Client: My nanobody is meant to cover a patch of helices, strands and loops on a SnoaL-like polyketide cyclase from unclassified Chloroflexota.

Target: MSGEENKALVRRYLDAISGKPKPTSILDQFLSDEILKRHIAETEFGFPNYEIIAEEMLADGDKVMVKVLIRGVHRGNFMGIPATGKQIEALGALIYTITNGKISDHWMLADSMTMMQQLGVIPVQEA

Starting nanobody: EVQLVESGGGVVQPGGSLRLSCVASRIDFALLGMAWYRQTPGNQRDWLATIFVHGFANYADSVKGRFTVSRDNAKNTVYLQMNSLRPEDTALYYCRDMMHFYWGQGTLVTVSS

Computed backbone of the complex, before any changes:
């Protein structure tokens, strides 16, 4: 598939889940990556209907890299942290690998320090 | 694929100490927060401690002051130093990464006289 076709797939996927419930029936349409499905389900539990907004997208070969903005409200247990009711807003990056018209693998990082500071788990200023 | 392998569990008397290790592979370990959980039969896994990429650590009230989490990024390893162990600390102990949410197989800690 071309880089433009791969970017179009990733855009459709993110549009289908951003700010919305993320049931398996929707995820299976776009993902064969079982690890990513598990990540989404657990994050969705902690942050129902969390947004993942593509800010910039690049394609090369079977890979699509996306700069994302992640937003949500902490309403469920996440990583052992009971719901705080606080909002998160943090940048992240993903590289998706496309195989046979589905996302088959990923690499990701999120600004977890900013997120934990926003949740009140770690201090905002220096050590 | 990412793998997390816990070790260092065993049988210890009340008041004793153990140090658990969790070795991670095929993961950008230095860029990830890591956490420890424990589980008794028939119960959910309880969060114990998290160590963030910058070295800050947070603890559940039940273990604060007795357990210390640390990391060695050169060895892709997170540790849990458990002191002043009590019978209620008997459990299967798991590590977990904060990005991909993988679990290890667990290491058993038994505290009994």
């Amino acid at each position: 598939m071309s880089g433009e076709e791969n970017k179009a797939l990733v855009r459709r996927y993110l549009d289908a889940i951003s700010g919305k419930p993320k049931p398996t029936s929707i995820l299976d349409q776009f993902l064969s990556d079982e690890i990513l499905k598990r990540h989404i389900a657990e994050t969705e539990f902690g942050f129902p209907n969390y947004e993942i907004i593509a800010e910039e997208m690049l394609a090369d070969g079977d890979k699509v890299m996306v700069k994302v903005l992640i937003r949500g409200v902490h309403r469920g247990n996440f990583m052992g942290i009971p719901a705080t009711g606080k909002q998160i807003e943090a940048l992240g990056a993903l590289i998706y690998t496309i195989t046979n018209g589905k996302i088959s693998d990923h690499w990701m990082l999120a600004d977890s320090m900013t997120m934990m500071q926003q949740l009140g788990v770690i201090p905002v200023q220096e050590a | 694929e990412v793998q997390l392998v816990e070790s260092g569990g065993g049988v210890v008397q009340p008041g004793g100490s153990l140090r658990l290790s969790c070795v991670a592979s095929r993961i950008d370990f230095a860029l990830l927060g890591m956490a420890w959980y424990r589980q008794t039969p028939g119960n959910q896994r309880d969060w114990l401690a998290t160590i963030f990429v910058h070295g800050f650590a947070n603890y559940a009230d039940s273990v604060k002051g007795r357990f210390t989490v640390s990391r060695d990024n050169a060895k892709n390893t997170v540790y849990l130093q458990m002191n002043s162990l009590r019978p209620e600390d008997t459990a299967l102990y798991y590590c977990r990464d904060m990005m991909h949410f993988y679990w290890g197989q667990g290491t058993l800690v038994t505290v009994s006289s």

What is that surface like?

Consultant: Much of it is hydrophobic, including M79, M108, L109, M116, V121 and I122, while one helix presents R38, H39 and E42. Numbering runs sequentially along each chain, with no antibody scheme. All structures and outcomes here are computed, and none has been checked by experiment.

Client: What does D28→I, in the binder's CDR1, do to affinity?

Consultant: It reduces predicted affinity. D28 hydrogen-bonds to the target's W107, which an isoleucine side chain cannot do. That may explain the loss, though the variant has no reliable pose to inspect.

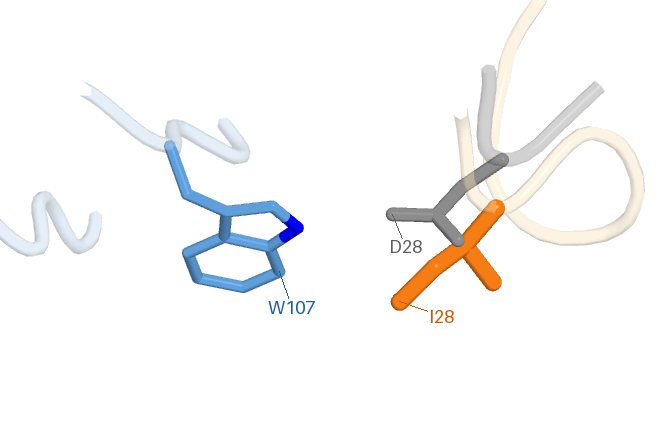
D28→I beside target W107, with the old side chain gray, the new one orange and target residues blue. These views use one predicted model apiece and draw its polar contacts as dashes; some don't hold up in repeat predictions, and the text doesn't count them.

Client: Would H100→N, in CDR3, help or hurt?

Consultant: Neither, in the prediction. H100 hydrogen-bonds to the target's H106 and rests against H106 and M108. Asparagine only grazes target I35 and H106, so the ring's contacts seem dispensable.

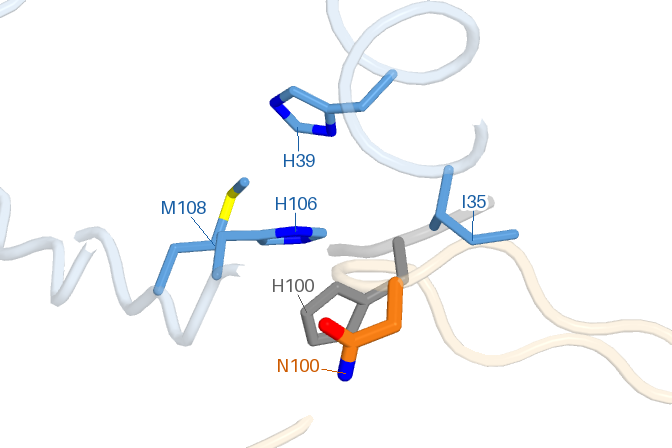
H100→N with target I35, H39, H106 and M108.

Client: Which way does binding move with R96→G, D97→A and H100→L together?

Consultant: Downward, as modelled, with no dependable pose. In CDR3, glycine removes R96's salt bridge to target E42, and leucine cannot make H100's hydrogen bond. D97 has no steady target contact. The salt bridge is a suspect, but the effects cannot be separated.

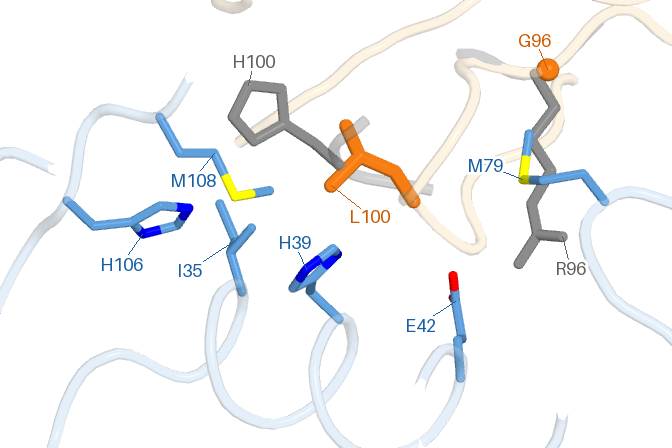
H100→L and R96→G with target I35, H39, E42, M79, H106 and M108.

Client: Is binding gained or reduced with L31→M, F56→M and D97→R?

Consultant: Predicted binding is reduced, and the placement is uncertain. L31 in CDR1 lies against target L109, and F56 in CDR2 against target I122 and P123. Flexible methionines may fit less snugly, or the charge reversal may disturb CDR3.

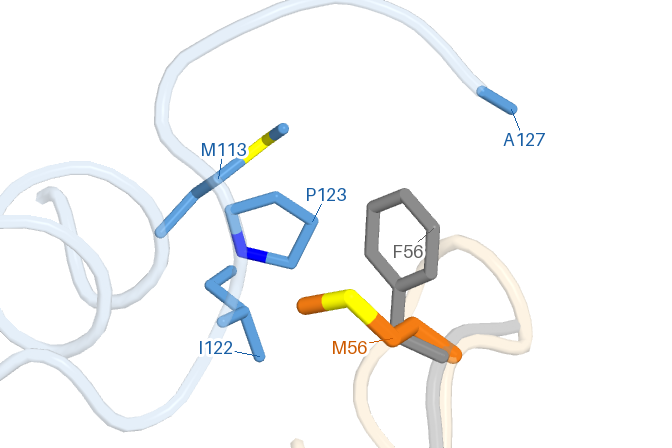
F56→M, laid onto the parent's pose, with target M113, I122, P123 and A127.

Client: Up, down or flat for N58→V, in CDR2?

Consultant: Up, by prediction. Both side chains touch the target's V121, so the likely benefit is a nonpolar group replacing a polar amide against a hydrophobic neighbor. This design becomes the parent sequence.

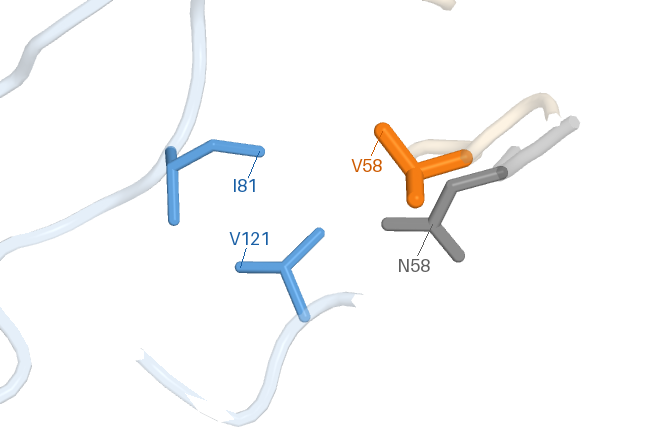
N58→V with target I81 and V121.

Client: With V58 in place, does H100→N give a better binder than the parent sequence?

Consultant: No, they are predicted to be on par. In this parent, H100 touches target I35 and makes a backbone hydrogen bond to R38. N100 instead meets the target's strand, touching W107 and hydrogen-bonding through its own backbone to H106, and also to the backbone of M108. The exchange appears even, and H100 stays.

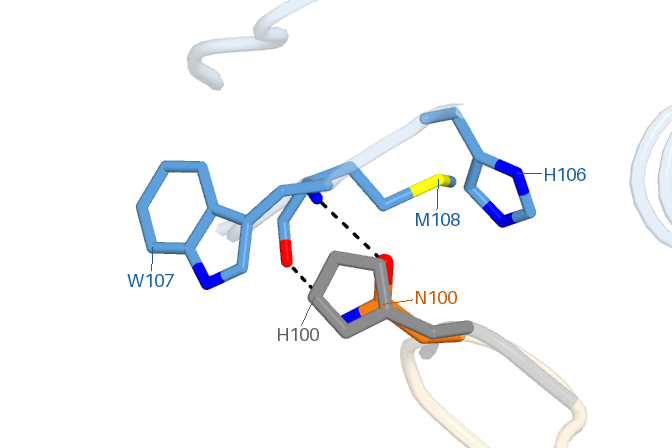
H100→N, with the old binder laid onto the new pose, beside target H106, W107 and M108.

Client: What does F101→N, in CDR3, do to affinity?

Consultant: It lowers predicted affinity sharply. F101 lies across the target's R38, H39 and E42, and with asparagine no convincing pose emerges. This parent seems to rely on the ring to seat CDR3.

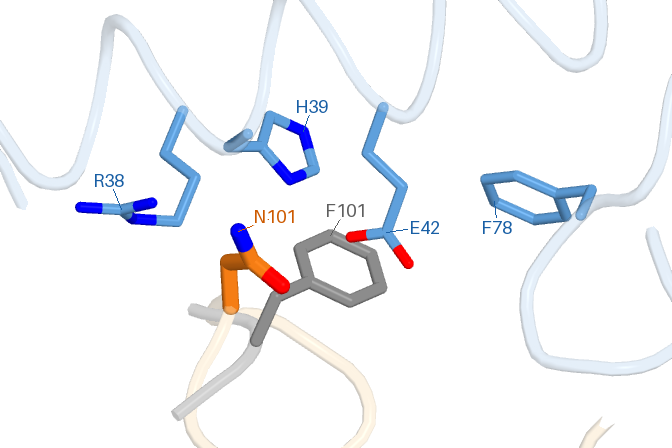
F101→N with target R38, H39, E42 and F78.

Client: Would F56→L help or hurt?

Consultant: It is expected to hurt. Phenylalanine reaches both I122 and P123 on the target, while leucine keeps only I122. The broader ring probably covers this loop better.

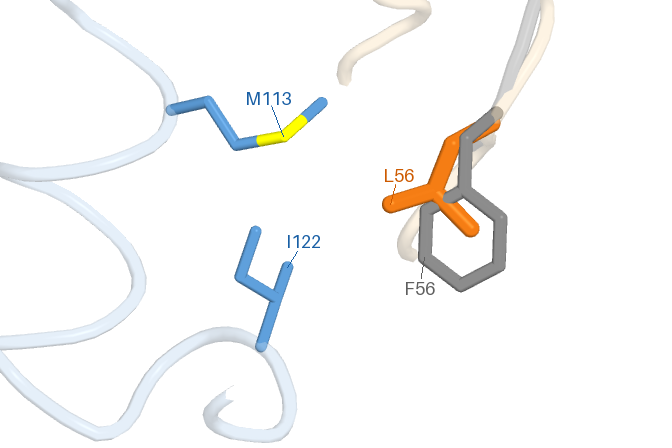
F56→L, with the old binder laid onto the new pose, beside target M113 and I122.

Client: In which direction does M99→V, in CDR3, move binding?

Consultant: Downward, in the model. Valine still touches target M108, but M99's backbone hydrogen bond to target H39 goes, as does binder F56's contact with P123. A short, branched side chain may fill this site poorly.

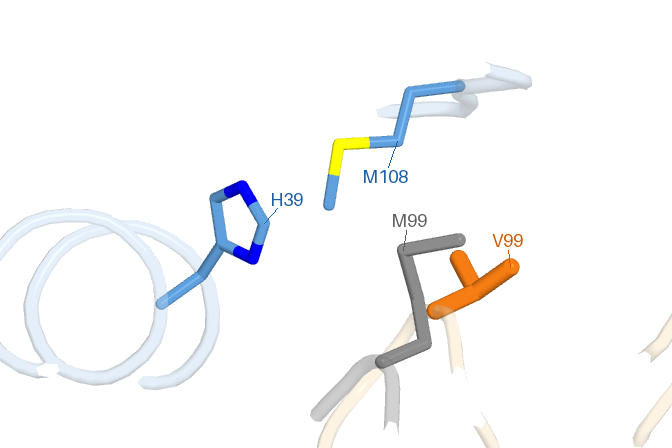
M99→V with target H39 and M108.

Client: Is binding gained or reduced with R96→E?

Consultant: Greatly reduced, the prediction says, with no trustworthy pose. Arginine pairs with the target's E42, and glutamate would turn that attraction into repulsion.

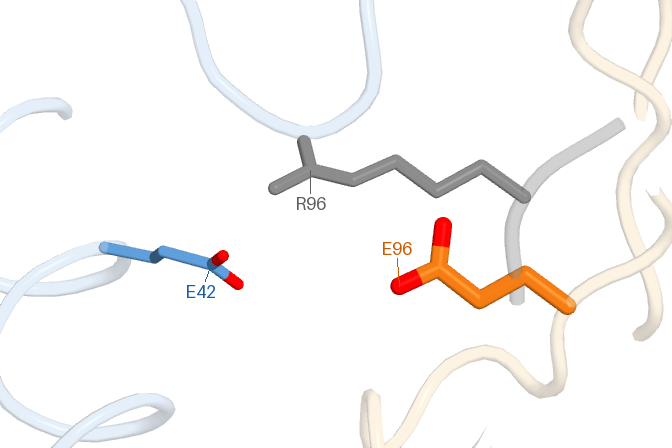
R96→E with target E42.

Client: Up, down or flat for R96→V?

Consultant: Far down in predicted binding, again without a settled pose. Valine is uncharged, so repulsion cannot be the whole story. Both mutations remove the salt bridge to target E42, which suggests the bridge itself matters.

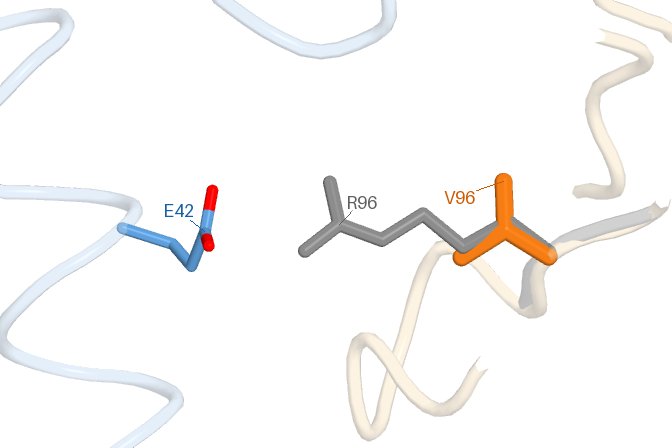
R96→V, laid onto the parent's pose, with target E42.

Client: Does M98→Y, in CDR3, make a better binder than the parent sequence?

Consultant: No, a poorer one, as computed. Methionine touches target M79, and tyrosine keeps that while adding F78 and S112. The contacts don't explain the loss; touching more of the target is no guarantee of a better fit.

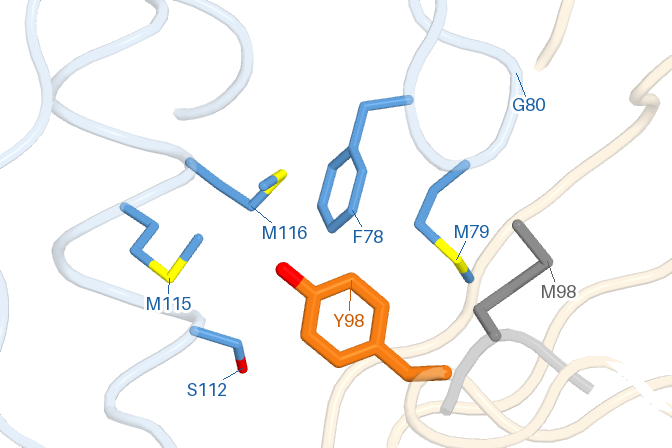
M98→Y with target F78, M79, G80, S112, M115 and M116.

Client: What does L31→I do to affinity?

Consultant: It leaves predicted affinity about where it is. Both isomers sit against target L109, which seems to accept either shape. The parent keeps leucine.

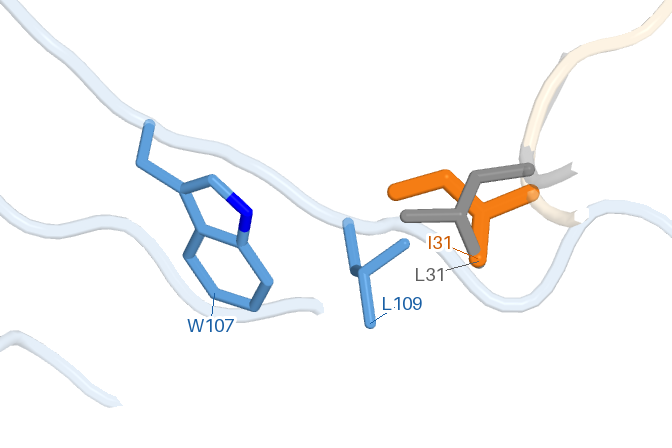
L31→I with target W107 and L109.

Client: Would L31→M, F56→M and F101→Y together help or hurt?

Consultant: They are predicted to hurt badly, leaving no credible pose. The original residues meet target L109, the I122 loop and the H39 helix, respectively. Tyrosine's hydroxyl might fit poorly at the helix, but both methionines also appear in an earlier weaker design, so no single mutation can be blamed.

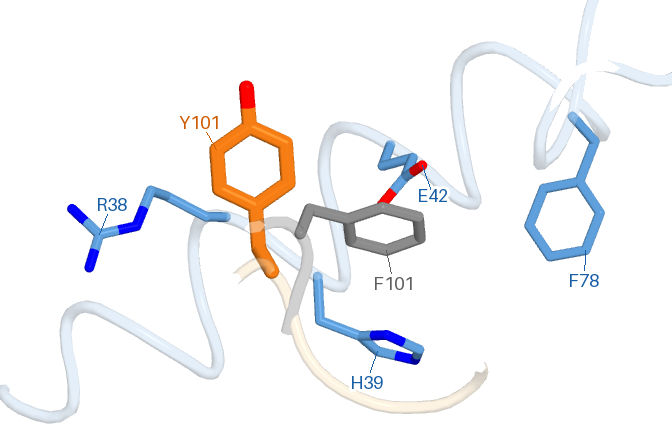
F101→Y with target R38, H39, E42 and F78.

Client: Which way does binding go with G33→V, M99→W and H100→N?

Consultant: Upward, in the prediction. In CDR1, G33 has no steady contact, while valine brushes target M79 and S112. M99 touches M108 and has its backbone bond to H39; tryptophan gives up that bond but spreads over target M79, M108, L109, A110 and S112. N100 trades I35 and R38 for a hydrogen bond to the target's M108 backbone. Binder T50 and F52 also gain contact with M79.

The large indole is a plausible contributor, and H100→N alone is neutral, but nothing separates W99 from V33. All three enter the parent sequence.

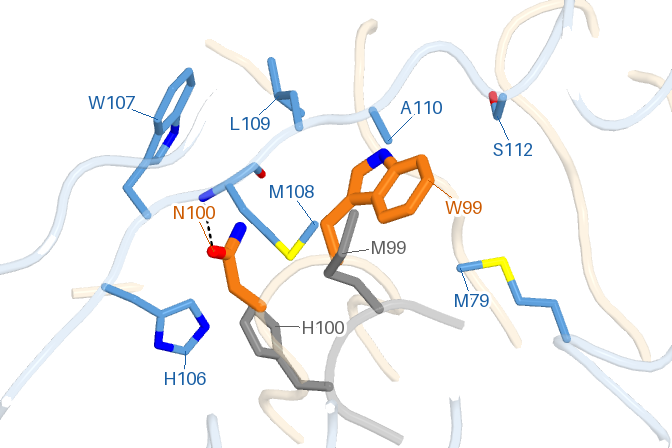
M99→W and H100→N with target M79, H106, W107, M108, L109, A110 and S112.

Client: On this parent, is binding gained or reduced with F101→N?

Consultant: Neither; it is predicted to stay about the same. F101 now touches target I35, H39 and E42, and asparagine keeps only I35. The same mutation is very costly in the previous parent, so the new residues may hold CDR3 well enough without the ring. F101 stays in this comparison.

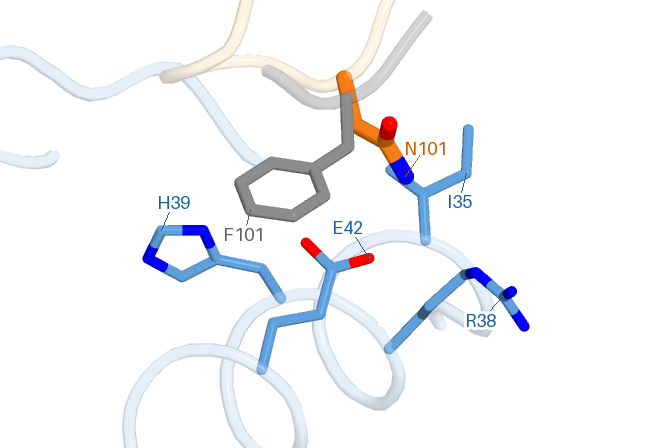
F101→N with target I35, R38, H39 and E42.

Client: Up, down or flat for T50→F, in CDR2?

Consultant: Down, as modelled. Threonine touches target M79 and hydrogen-bonds to its backbone. Phenylalanine reaches M79 and I81 but cannot make that bond. The pose shifts, and binder F52 loses M79 and I81, so the added bulk probably displaces its neighbor.

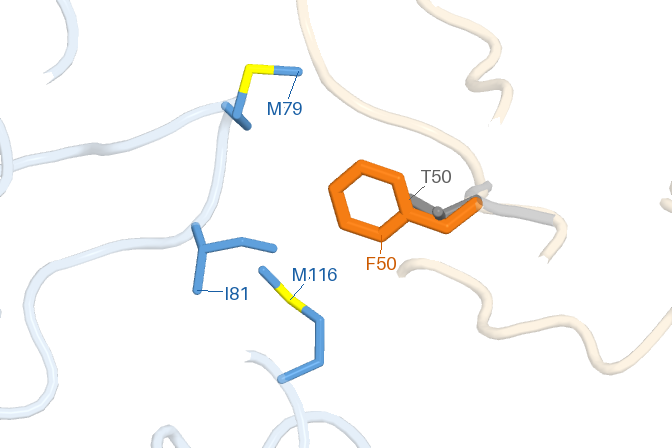
T50→F, with the old binder laid onto the new pose, beside target M79, I81 and M116.

Client: Does F101→G give a better binder than the parent sequence?

Consultant: Yes, a better one by prediction. Glycine gives up the ring's contacts with target H39 and E42 and only skims I35. Binder N100 gains a backbone hydrogen bond to target H106, although binder R96 comes near the like-charged R38. Since asparagine brings no gain here, glycine's flexibility or tiny size may let CDR3 settle against the strand. G101 joins the parent sequence.

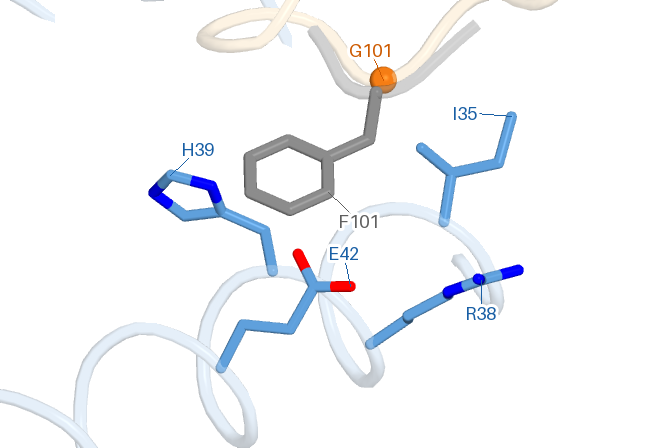
F101→G with target I35, R38, H39 and E42.

Client: What does F52→L, in CDR2, do to affinity?

Consultant: It cuts predicted affinity steeply. F52 spans target M79, I81 and M116. Leucine keeps M116 and picks up I122 but loses M79 and I81, while binder T50 and V58 lose their packing against the same loop. The ring appears to tie that loop and the M116 helix into one contact surface.

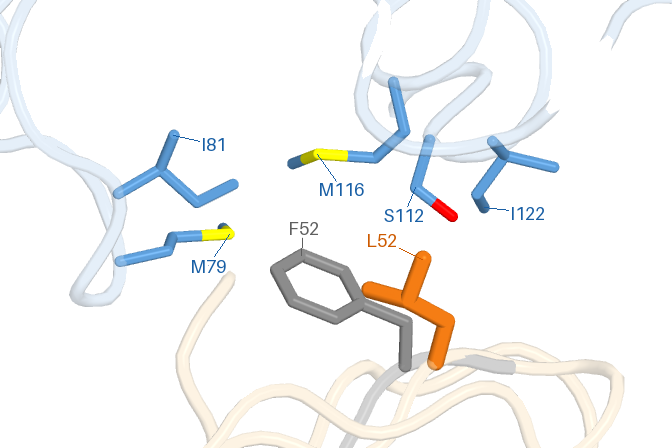
F52→L with target M79, I81, S112, M116 and I122.

Client: Which design comes out best overall?

Consultant: The one carrying G33→V, N58→V, M99→W, H100→N and F101→G. It is predicted to bind far better than the start, with moderate confidence in the modelled interface.

Final nanobody: EVQLVESGGGVVQPGGSLRLSCVASRIDFALLVMAWYRQTPGNQRDWLATIFVHGFAVYADSVKGRFTVSRDNAKNTVYLQMNSLRPEDTALYYCRDMWNGYWGQGTLVTVSS

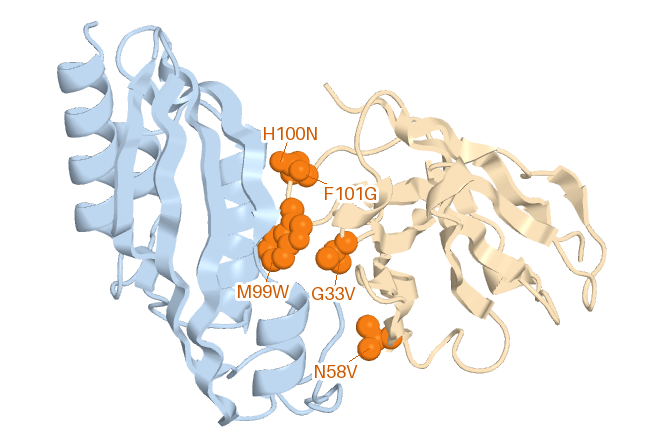
The final complex, with the target pale blue, the binder pale orange and side chains that differ from the start as orange spheres.

Client: So what does this target want from a binder?

Consultant: The predictions favor hydrophobic cover around the target's M79 loop and the neighboring M116 and I122. On the binder, that means aromatic rings at 52 and 56, valine at 58, methionine at 98, and a small threonine at 50 that hydrogen-bonds to the loop's backbone. Tryptophan at 99 reaches from M79 to the target's M108 strand and is favored as a package with V33 and N100. Position 31 takes leucine or isoleucine against target L109.

Among polar contacts, they favor binder R96 paired with target E42, retaining D28, and hydrogen bonds from N100 to the strand. Position 101 depends on context: phenylalanine is preferred to asparagine before V33, W99 and N100 are present, and glycine is favored afterward.

They argue against replacing R96, shrinking 52, 56 or 99, putting isoleucine at 28, and introducing aromatic bulk at 50 or 98.